The target is a DUF2795 domain-containing protein from Nitrososphaerota.

Target sequence: MYLDAARMEKFIKKGDLPPVTSSYGIDSLAEVLRDAVFPITKNELVKKHGWKLIDIDLKTRVPASVVLKQLRKESYRSINDVLAELRRRFETQE

Starting nanobody, numbered sequentially along the chain: QVQLVESGGGLVQAGGSLRLSCAASGSISSYVTMGWYRQAPGKQRELVAAILYDGSIKYADSVKGRFTLSRDNAKNTVYLQMNSLKPEDTAVYYCNVKLLRSYWGQGTQVTVSS

Computed backbone of the complex, before any changes:
Amino acid sequence: MYLDAARMEKFIKKGDLPPVTSSYGIDSLAEVLRDAVFPITKNELVKKHGWKLIDIDLKTRVPASVVLKQLRKESYRSINDVLAELRRRFETQE
Amino acid sequence: QVQLVESGGGLVQAGGSLRLSCAASGSISSYVTMGWYRQAPGKQRELVAAILYDGSIKYADSVKGRFTLSRDNAKNTVYLQMNSLKPEDTAVYYCNVKLLRSYWGQGTQVTVSS
Repeated sequence: MYLDAARMEKFIKKGDLPPVTSSYGIDSLAEVLRDAVFPITKNELVKKHGWKLIDIDLKTRVPASVVLKQLRKESYRSINDVLAELRRRFETQE
Repeated sequence: QVQLVESGGGLVQAGGSLRLSCAASGSISSYVTMGWYRQAPGKQRELVAAILYDGSIKYADSVKGRFTLSRDNAKNTVYLQMNSLKPEDTAVYYCNVKLLRSYWGQGTQVTVSS
């Protein structure tokens, strides 16, 4: 993903990091997993895609492995299977 | 499903010390960041100290050399040792952890009297 010079300058002036994907949080993770082939085990998902950077928010980038290692099931049938677990567990505070 | 348990706040005289603790519980075993923010009356919430997933630590300039953030990874707990406290450190201190979003504690009051 590329940013033009004007968008880059805007982030630098605010002290924010430029994004590496077009979305934040779980949607950023979904973006980097688009080329994953399912069904897949958690371990293979981490091995093959965990190195990819995701944007948590304007100030935070991490390897996808930091989030993917939190998954509880051993295998997943689709990207929606992965995202549904993460949404249920991590997109609300309760 | 993240719950944060904060402790250690209170009333202390200037020059004194306090140690804040925050234990993260629930369905998460590691975090992108863990740390503390504070908010004084009439001011915006500001970062005090945070540990990133790579082990690096950031401090607000106003607390460097006086506050020390540490982490017990086995307990998912962060500690903020606050030394040489000043009246301007008076605030509600909030534990913060981040994974896909920020999670906040209920806050603990720190009051530094002169």

All structures and binding effects described here are computed predictions, and none has been measured.

The binder's Arg101, in CDR3, only grazes target residues Phe90 through Gln93. Is R101P one to keep or toss? Toss; predicted binding worsens sharply, and no reliable pose emerges. With so little contact to lose, the cause may be proline's restriction of the loop backbone.

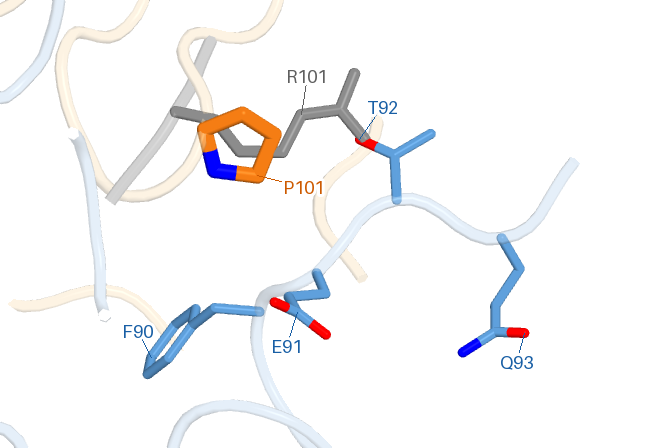
R101P beside target Phe90, Glu91, Thr92 and Gln93, with the old side chain gray, the new one orange and target residues blue. Dashes in these pictures mark polar contacts in a single prediction; the text follows the consensus of the predictions, so the two can differ.

In the binder, Val32 rests against target Val62, Thr33 has no steady partner, and Lys98 meets target Ile56, forms a salt bridge with Asp57 and hydrogen-bonds to Thr60. Is V32I/T33G/K98T expected to enhance affinity or reduce it? It is expected to reduce it, and the binder's placement becomes uncertain. Threonine cannot replace the salt bridge, a plausible cause, though the mutations are not tested separately.

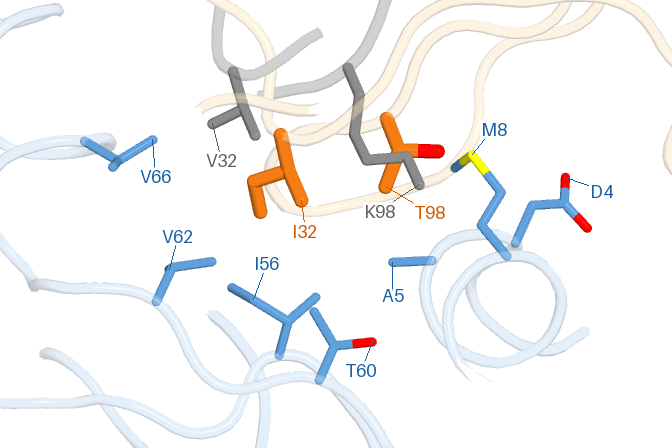
V32I and K98T near target Ile56, Thr60 and Val62.

S29I/L100E/Y103H replaces a serine hydrogen-bonded to target Gln70, a leucine against target Gly25, Ile26, Val67 and Phe90, and a tyrosine touching target Phe90 and Gln93. Does binding survive intact? No, it is predicted to weaken greatly, with no dependable pose. Putting charged glutamate into a nonpolar patch is probably costly, although the other mutations may contribute.

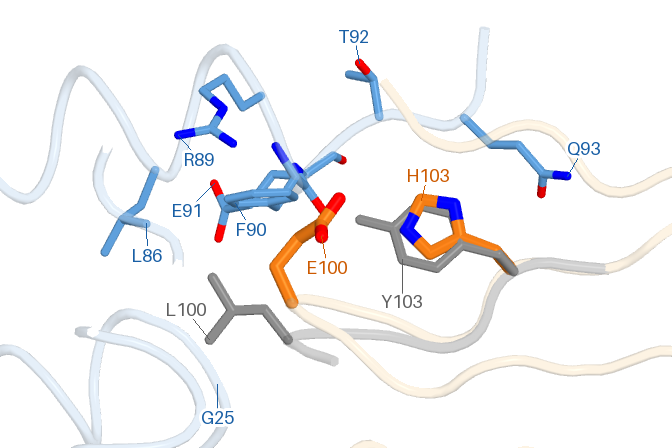
L100E and Y103H overlaid on the earlier pose, near target Gly25, Leu86, Phe90 and Gln93.

L100F changes only that leucine facing target Gly25, Ile26, Val67 and Phe90. Would this variant bind more weakly or more strongly than the incumbent, still the starting design? More strongly, by prediction, so it becomes the incumbent. Phe100 keeps those partners and adds target Ile56, suggesting that the larger ring fills the patch better. The gain comes even though binder Ile28, Lys98 and Leu99 lose some packing.

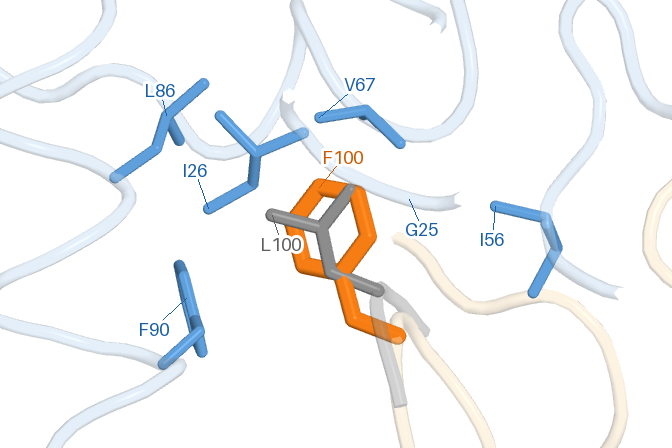
L100F among target Gly25, Ile26, Ile56, Val67, Leu86 and Phe90.

In CDR1, Ser30 hydrogen-bonds to target Gln70 and the Val66 backbone, Tyr31 skims the same residues, and Val32 lies against target Ile56 and Val62. Keep or toss S30I/Y31F/V32I? Toss; modelled binding worsens. Phe31 and Ile32 behave much like their predecessors. Ile30 leans on target Lys69 and Gln70 but gives up the bond to Val66, while binder Tyr103 loses its bond to the target's Phe90 backbone. The new packing may not repay those losses.

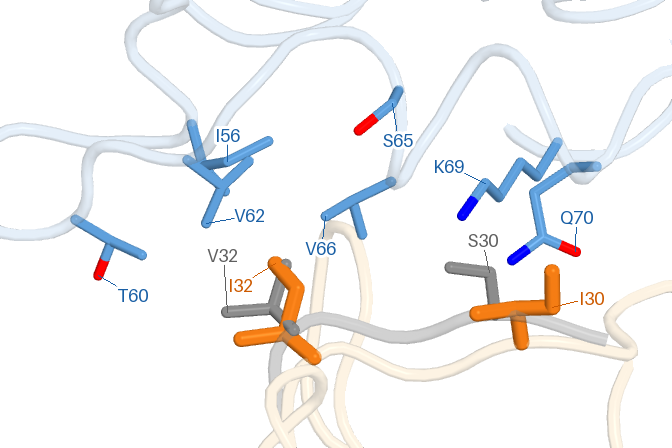
S30I and V32I near target Ile56, Val62, Val66, Lys69 and Gln70.

Leu99, in CDR3, sits against target Gln70 and Phe90. Should L99Q raise affinity or lower it? It is expected to lower it substantially, and the complex can no longer be modelled with confidence. Glutamine is similar in size but polar, which suggests that the spot beside target Phe90 needs a hydrophobic side chain.

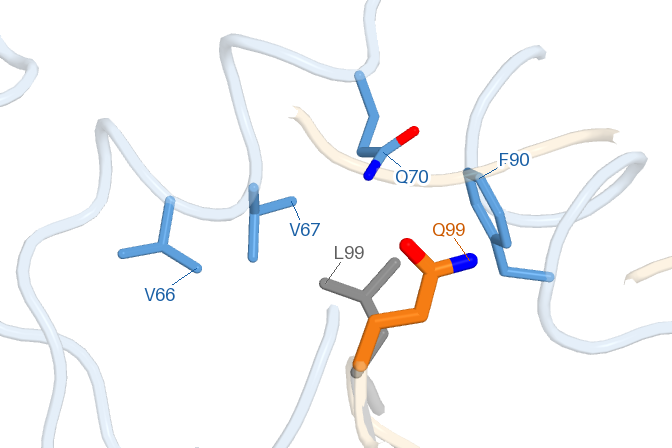
L99Q overlaid on the earlier pose, with target Val66, Val67, Gln70 and Phe90.

The binder's Ile28 only brushes target Gln70, while Thr33 in CDR1 and Leu52 in CDR2 make no lasting contact. Does binding come through I28N/T33S/L52Y intact? Yes, and it is predicted to improve, so all three mutations carry forward. None of the new residues steadily touches the target, so their contacts do not explain the gain. It may be indirect: binder Ser27 now bonds to the target's Lys69 backbone and touches Gln70, and binder Leu99 regains target Val67.

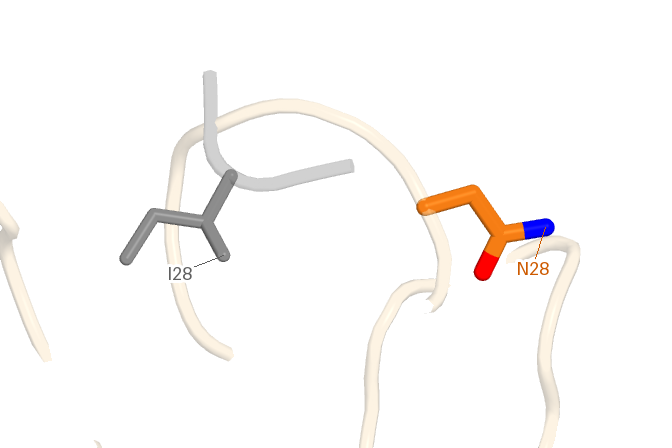
I28N, with the old binder overlaid on the new pose and no target residue near enough to draw.

L99V/S102E shortens the leucine lying against target Val67, Gln70 and Phe90 and replaces a CDR3 serine with no steady partner. Would the variant bind more weakly than the incumbent, or more strongly? More strongly is the prediction, and it takes over. Val99 retains only target Phe90, and Glu102 finds no regular contact. Elsewhere, binder Gln1 reaches target Glu94, binder Ser27 shifts to target Phe90, and binder Asn28 assumes the bond to the target's Lys69 backbone. These adjustments may help, but neither mutation can be credited alone.

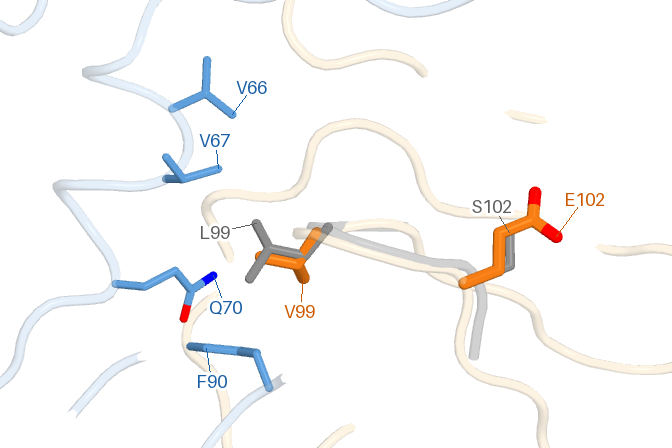
L99V and S102E with target Val66, Val67, Gln70 and Phe90.

The binder's Phe100 now nestles among target Gly25, Ile26, Val67, Leu86 and Phe90, while its Arg101 still only grazes the surface. Is F100L/R101I worth keeping? No; computed binding worsens. Ile101 picks up target Thr92, but Leu100 falls short of target Leu86. Together with the earlier L100F result, this suggests that the patch prefers the larger ring.

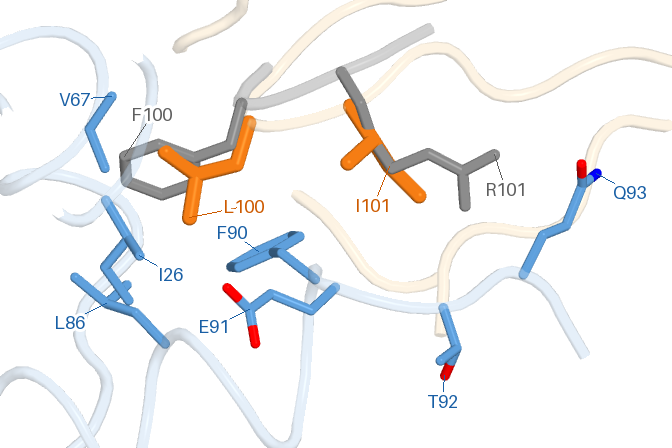
F100L and R101I near target Ile26, Val67, Leu86, Phe90 and Thr92.

Tyr53, in CDR2, covers target Val62, Pro63 and Val66. Is Y53V expected to be affinity-enhancing or affinity-reducing? Strongly reducing, the prediction says. Val53 reaches only target Val66, and binder Asn28 loses hydrogen bonds to target Lys69 and Gln70. An aromatic ring lies well over proline and valine, and the small replacement probably cannot span that surface.

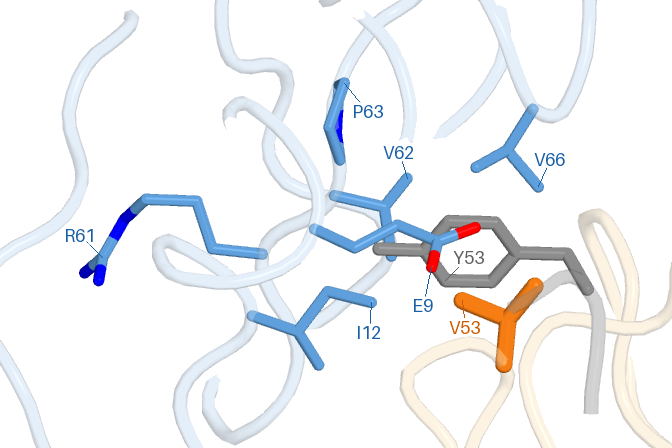
Y53V beside target Val62, Pro63 and Val66.

The binder's Tyr31 lightly touches target Val66 and Gln70, its Val99 meets target Phe90, and its Tyr103 hydrogen-bonds to that residue's backbone. Does binding survive Y31V/V99Y/Y103E? No, it weakens severely in the prediction, leaving no trustworthy pose. Tyrosine may be too bulky at position 99, or glutamate a poor substitute at 103, but the effects cannot be separated.

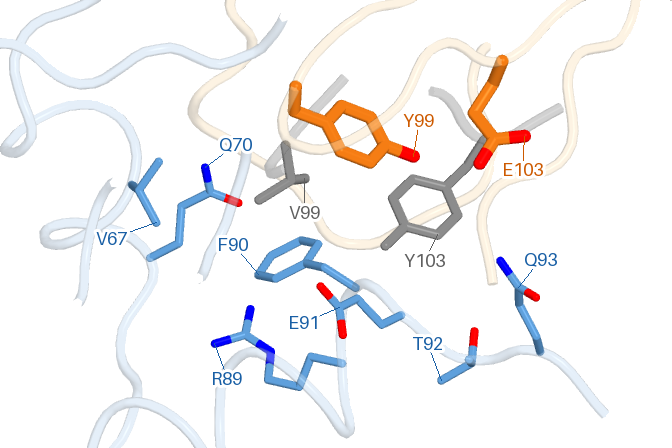
V99Y and Y103E near target Val67, Gln70, Phe90 and Gln93.

The binder's Asn28 now hydrogen-bonds to the target's Lys69 backbone and both bonds to and rests against Gln70. Would restoring the original residue with N28I make binding weaker or stronger? Weaker, as modelled. Ile28 scarcely reaches target Gln70. This isolated change supports a role for asparagine's amide, whose hydrogen bonds a hydrocarbon side chain cannot supply.

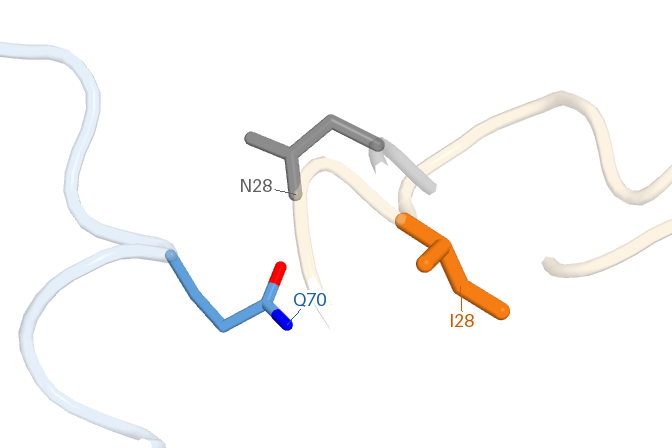
N28I beside target Gln70, with the old binder overlaid on the new pose.

Y53W enlarges the binder ring that covers target Val62, Pro63 and Val66. For binding, keep or toss? Either; predicted binding is about the same, and the incumbent stays. Trp53 holds the same partners and adds target Glu9 without evident benefit. Tyrosine apparently covers enough of this surface already.

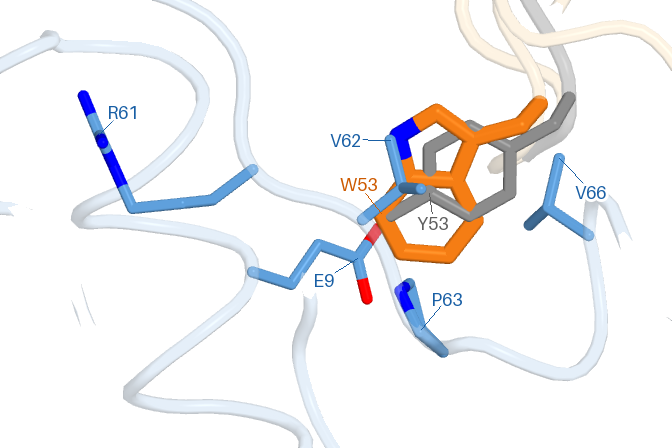
Y53W with target Glu9, Arg61, Val62, Pro63 and Val66.

N28F/Y53I/F100N replaces the asparagine bonded to target Lys69 and Gln70, the tyrosine over target Pro63, and the phenylalanine in the patch around target Ile26 and Phe90. Should affinity rise or fall? It is expected to fall steeply. The binder adopts a different pose, with Phe28 lacking steady contact, Ile53 against target Met8 and Phe11, and Asn100 bonded to the target's Val20 backbone. Changing several anchors together probably leaves too little to hold the earlier arrangement.

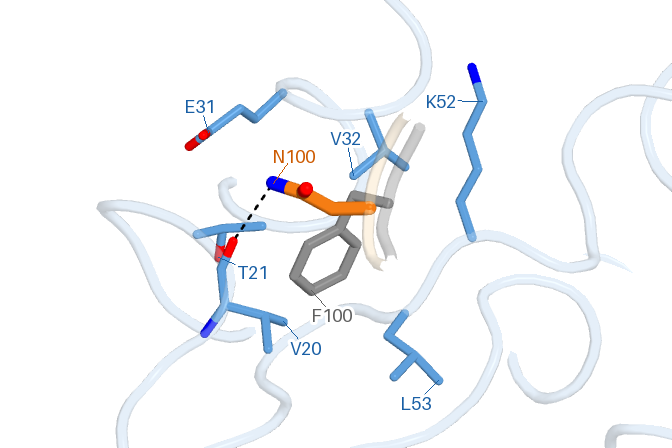
F100N near target Val20 and Thr21, with the old binder overlaid on the new pose.

The binder's Val99 touches only target Phe90. Does binding survive V99I intact? Yes, and it improves in the prediction, making this variant the incumbent. Ile99 keeps target Phe90 and also reaches Gln70. Its extra carbon seems to extend the packing while preserving valine's branched, nonpolar character.

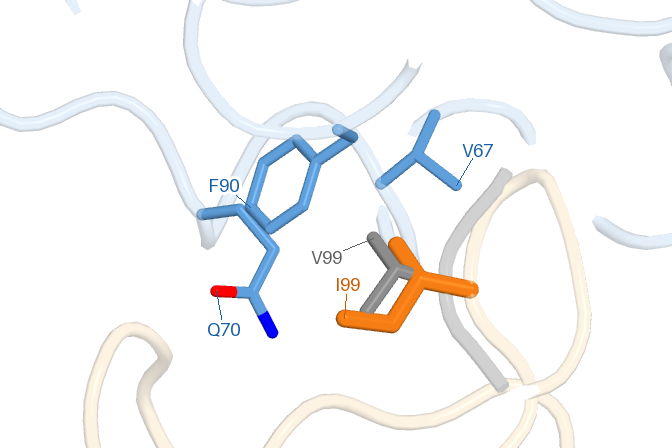
V99I beside target Val67, Gln70 and Phe90.

N28Y/K98N/F100L alters the binder's links to target Lys69 and Gln70, to Asp57 and Thr60, and to the patch containing Leu86, respectively. Would it bind more weakly than the incumbent, or more strongly? Far more weakly, by prediction. Tyr28 lies against target Gln70 and Phe90 without the former hydrogen bonds, Asn98 loses the salt bridge, and Leu100 misses target Gly25 and Leu86. Any of these losses could contribute.

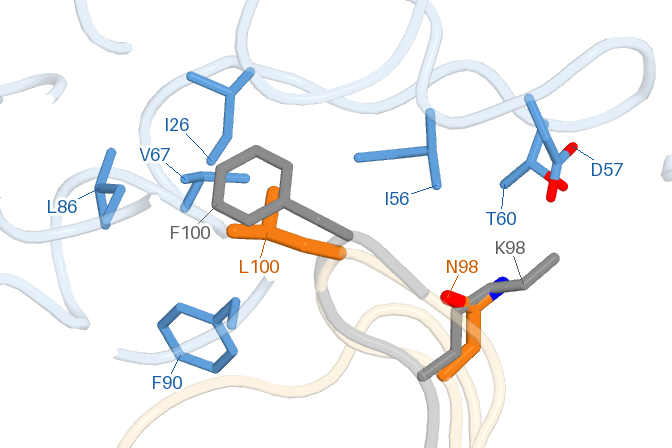
F100L and K98N near target Ile26, Asp57, Thr60, Leu86 and Phe90.

The best design overall therefore carries I28N/T33S/L52Y/L99I/L100F/S102E. It is predicted to bind far better than the starting nanobody, through a confidently modelled interface.

Final sequence: QVQLVESGGGLVQAGGSLRLSCAASGSNSSYVSMGWYRQAPGKQRELVAAIYYDGSIKYADSVKGRFTLSRDNAKNTVYLQMNSLKPEDTAVYYCNVKIFREYWGQGTQVTVSS

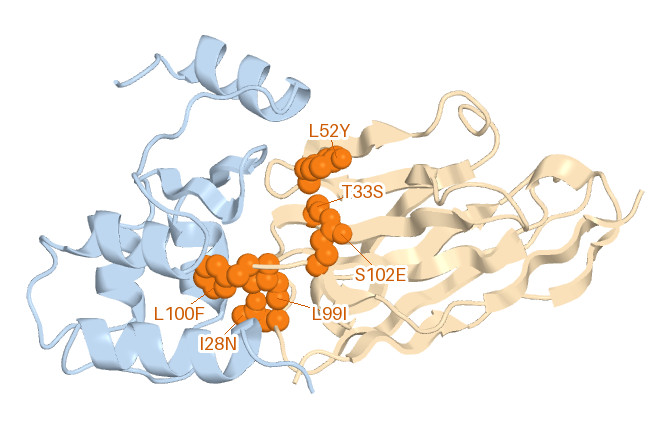
The whole final complex, with the target pale blue, the binder pale orange and side chains that differ from the start as orange spheres.

Against this target, the predictions favor a hydrophobic center in CDR3: phenylalanine at binder position 100 against target Gly25, Ile26, Val67, Leu86 and Phe90, and isoleucine at 99 against target Gln70 and Phe90. They also favor an aromatic ring at binder position 53, either tyrosine or tryptophan, over target Val62, Pro63 and Val66.

Polar contacts surround that packing. Binder Asn28 is preferred to isoleucine beside target Lys69 and Gln70. Binder Ser30 bonds to the target's Val66 backbone, Lys98 to target Asp57 and Thr60, and Tyr103 to the target's Phe90 backbone. These three look worth preserving, though they are changed only alongside other mutations. The predictions argue against proline at binder position 101, a small side chain at 53, and polar or charged residues at 99 and probably at 100.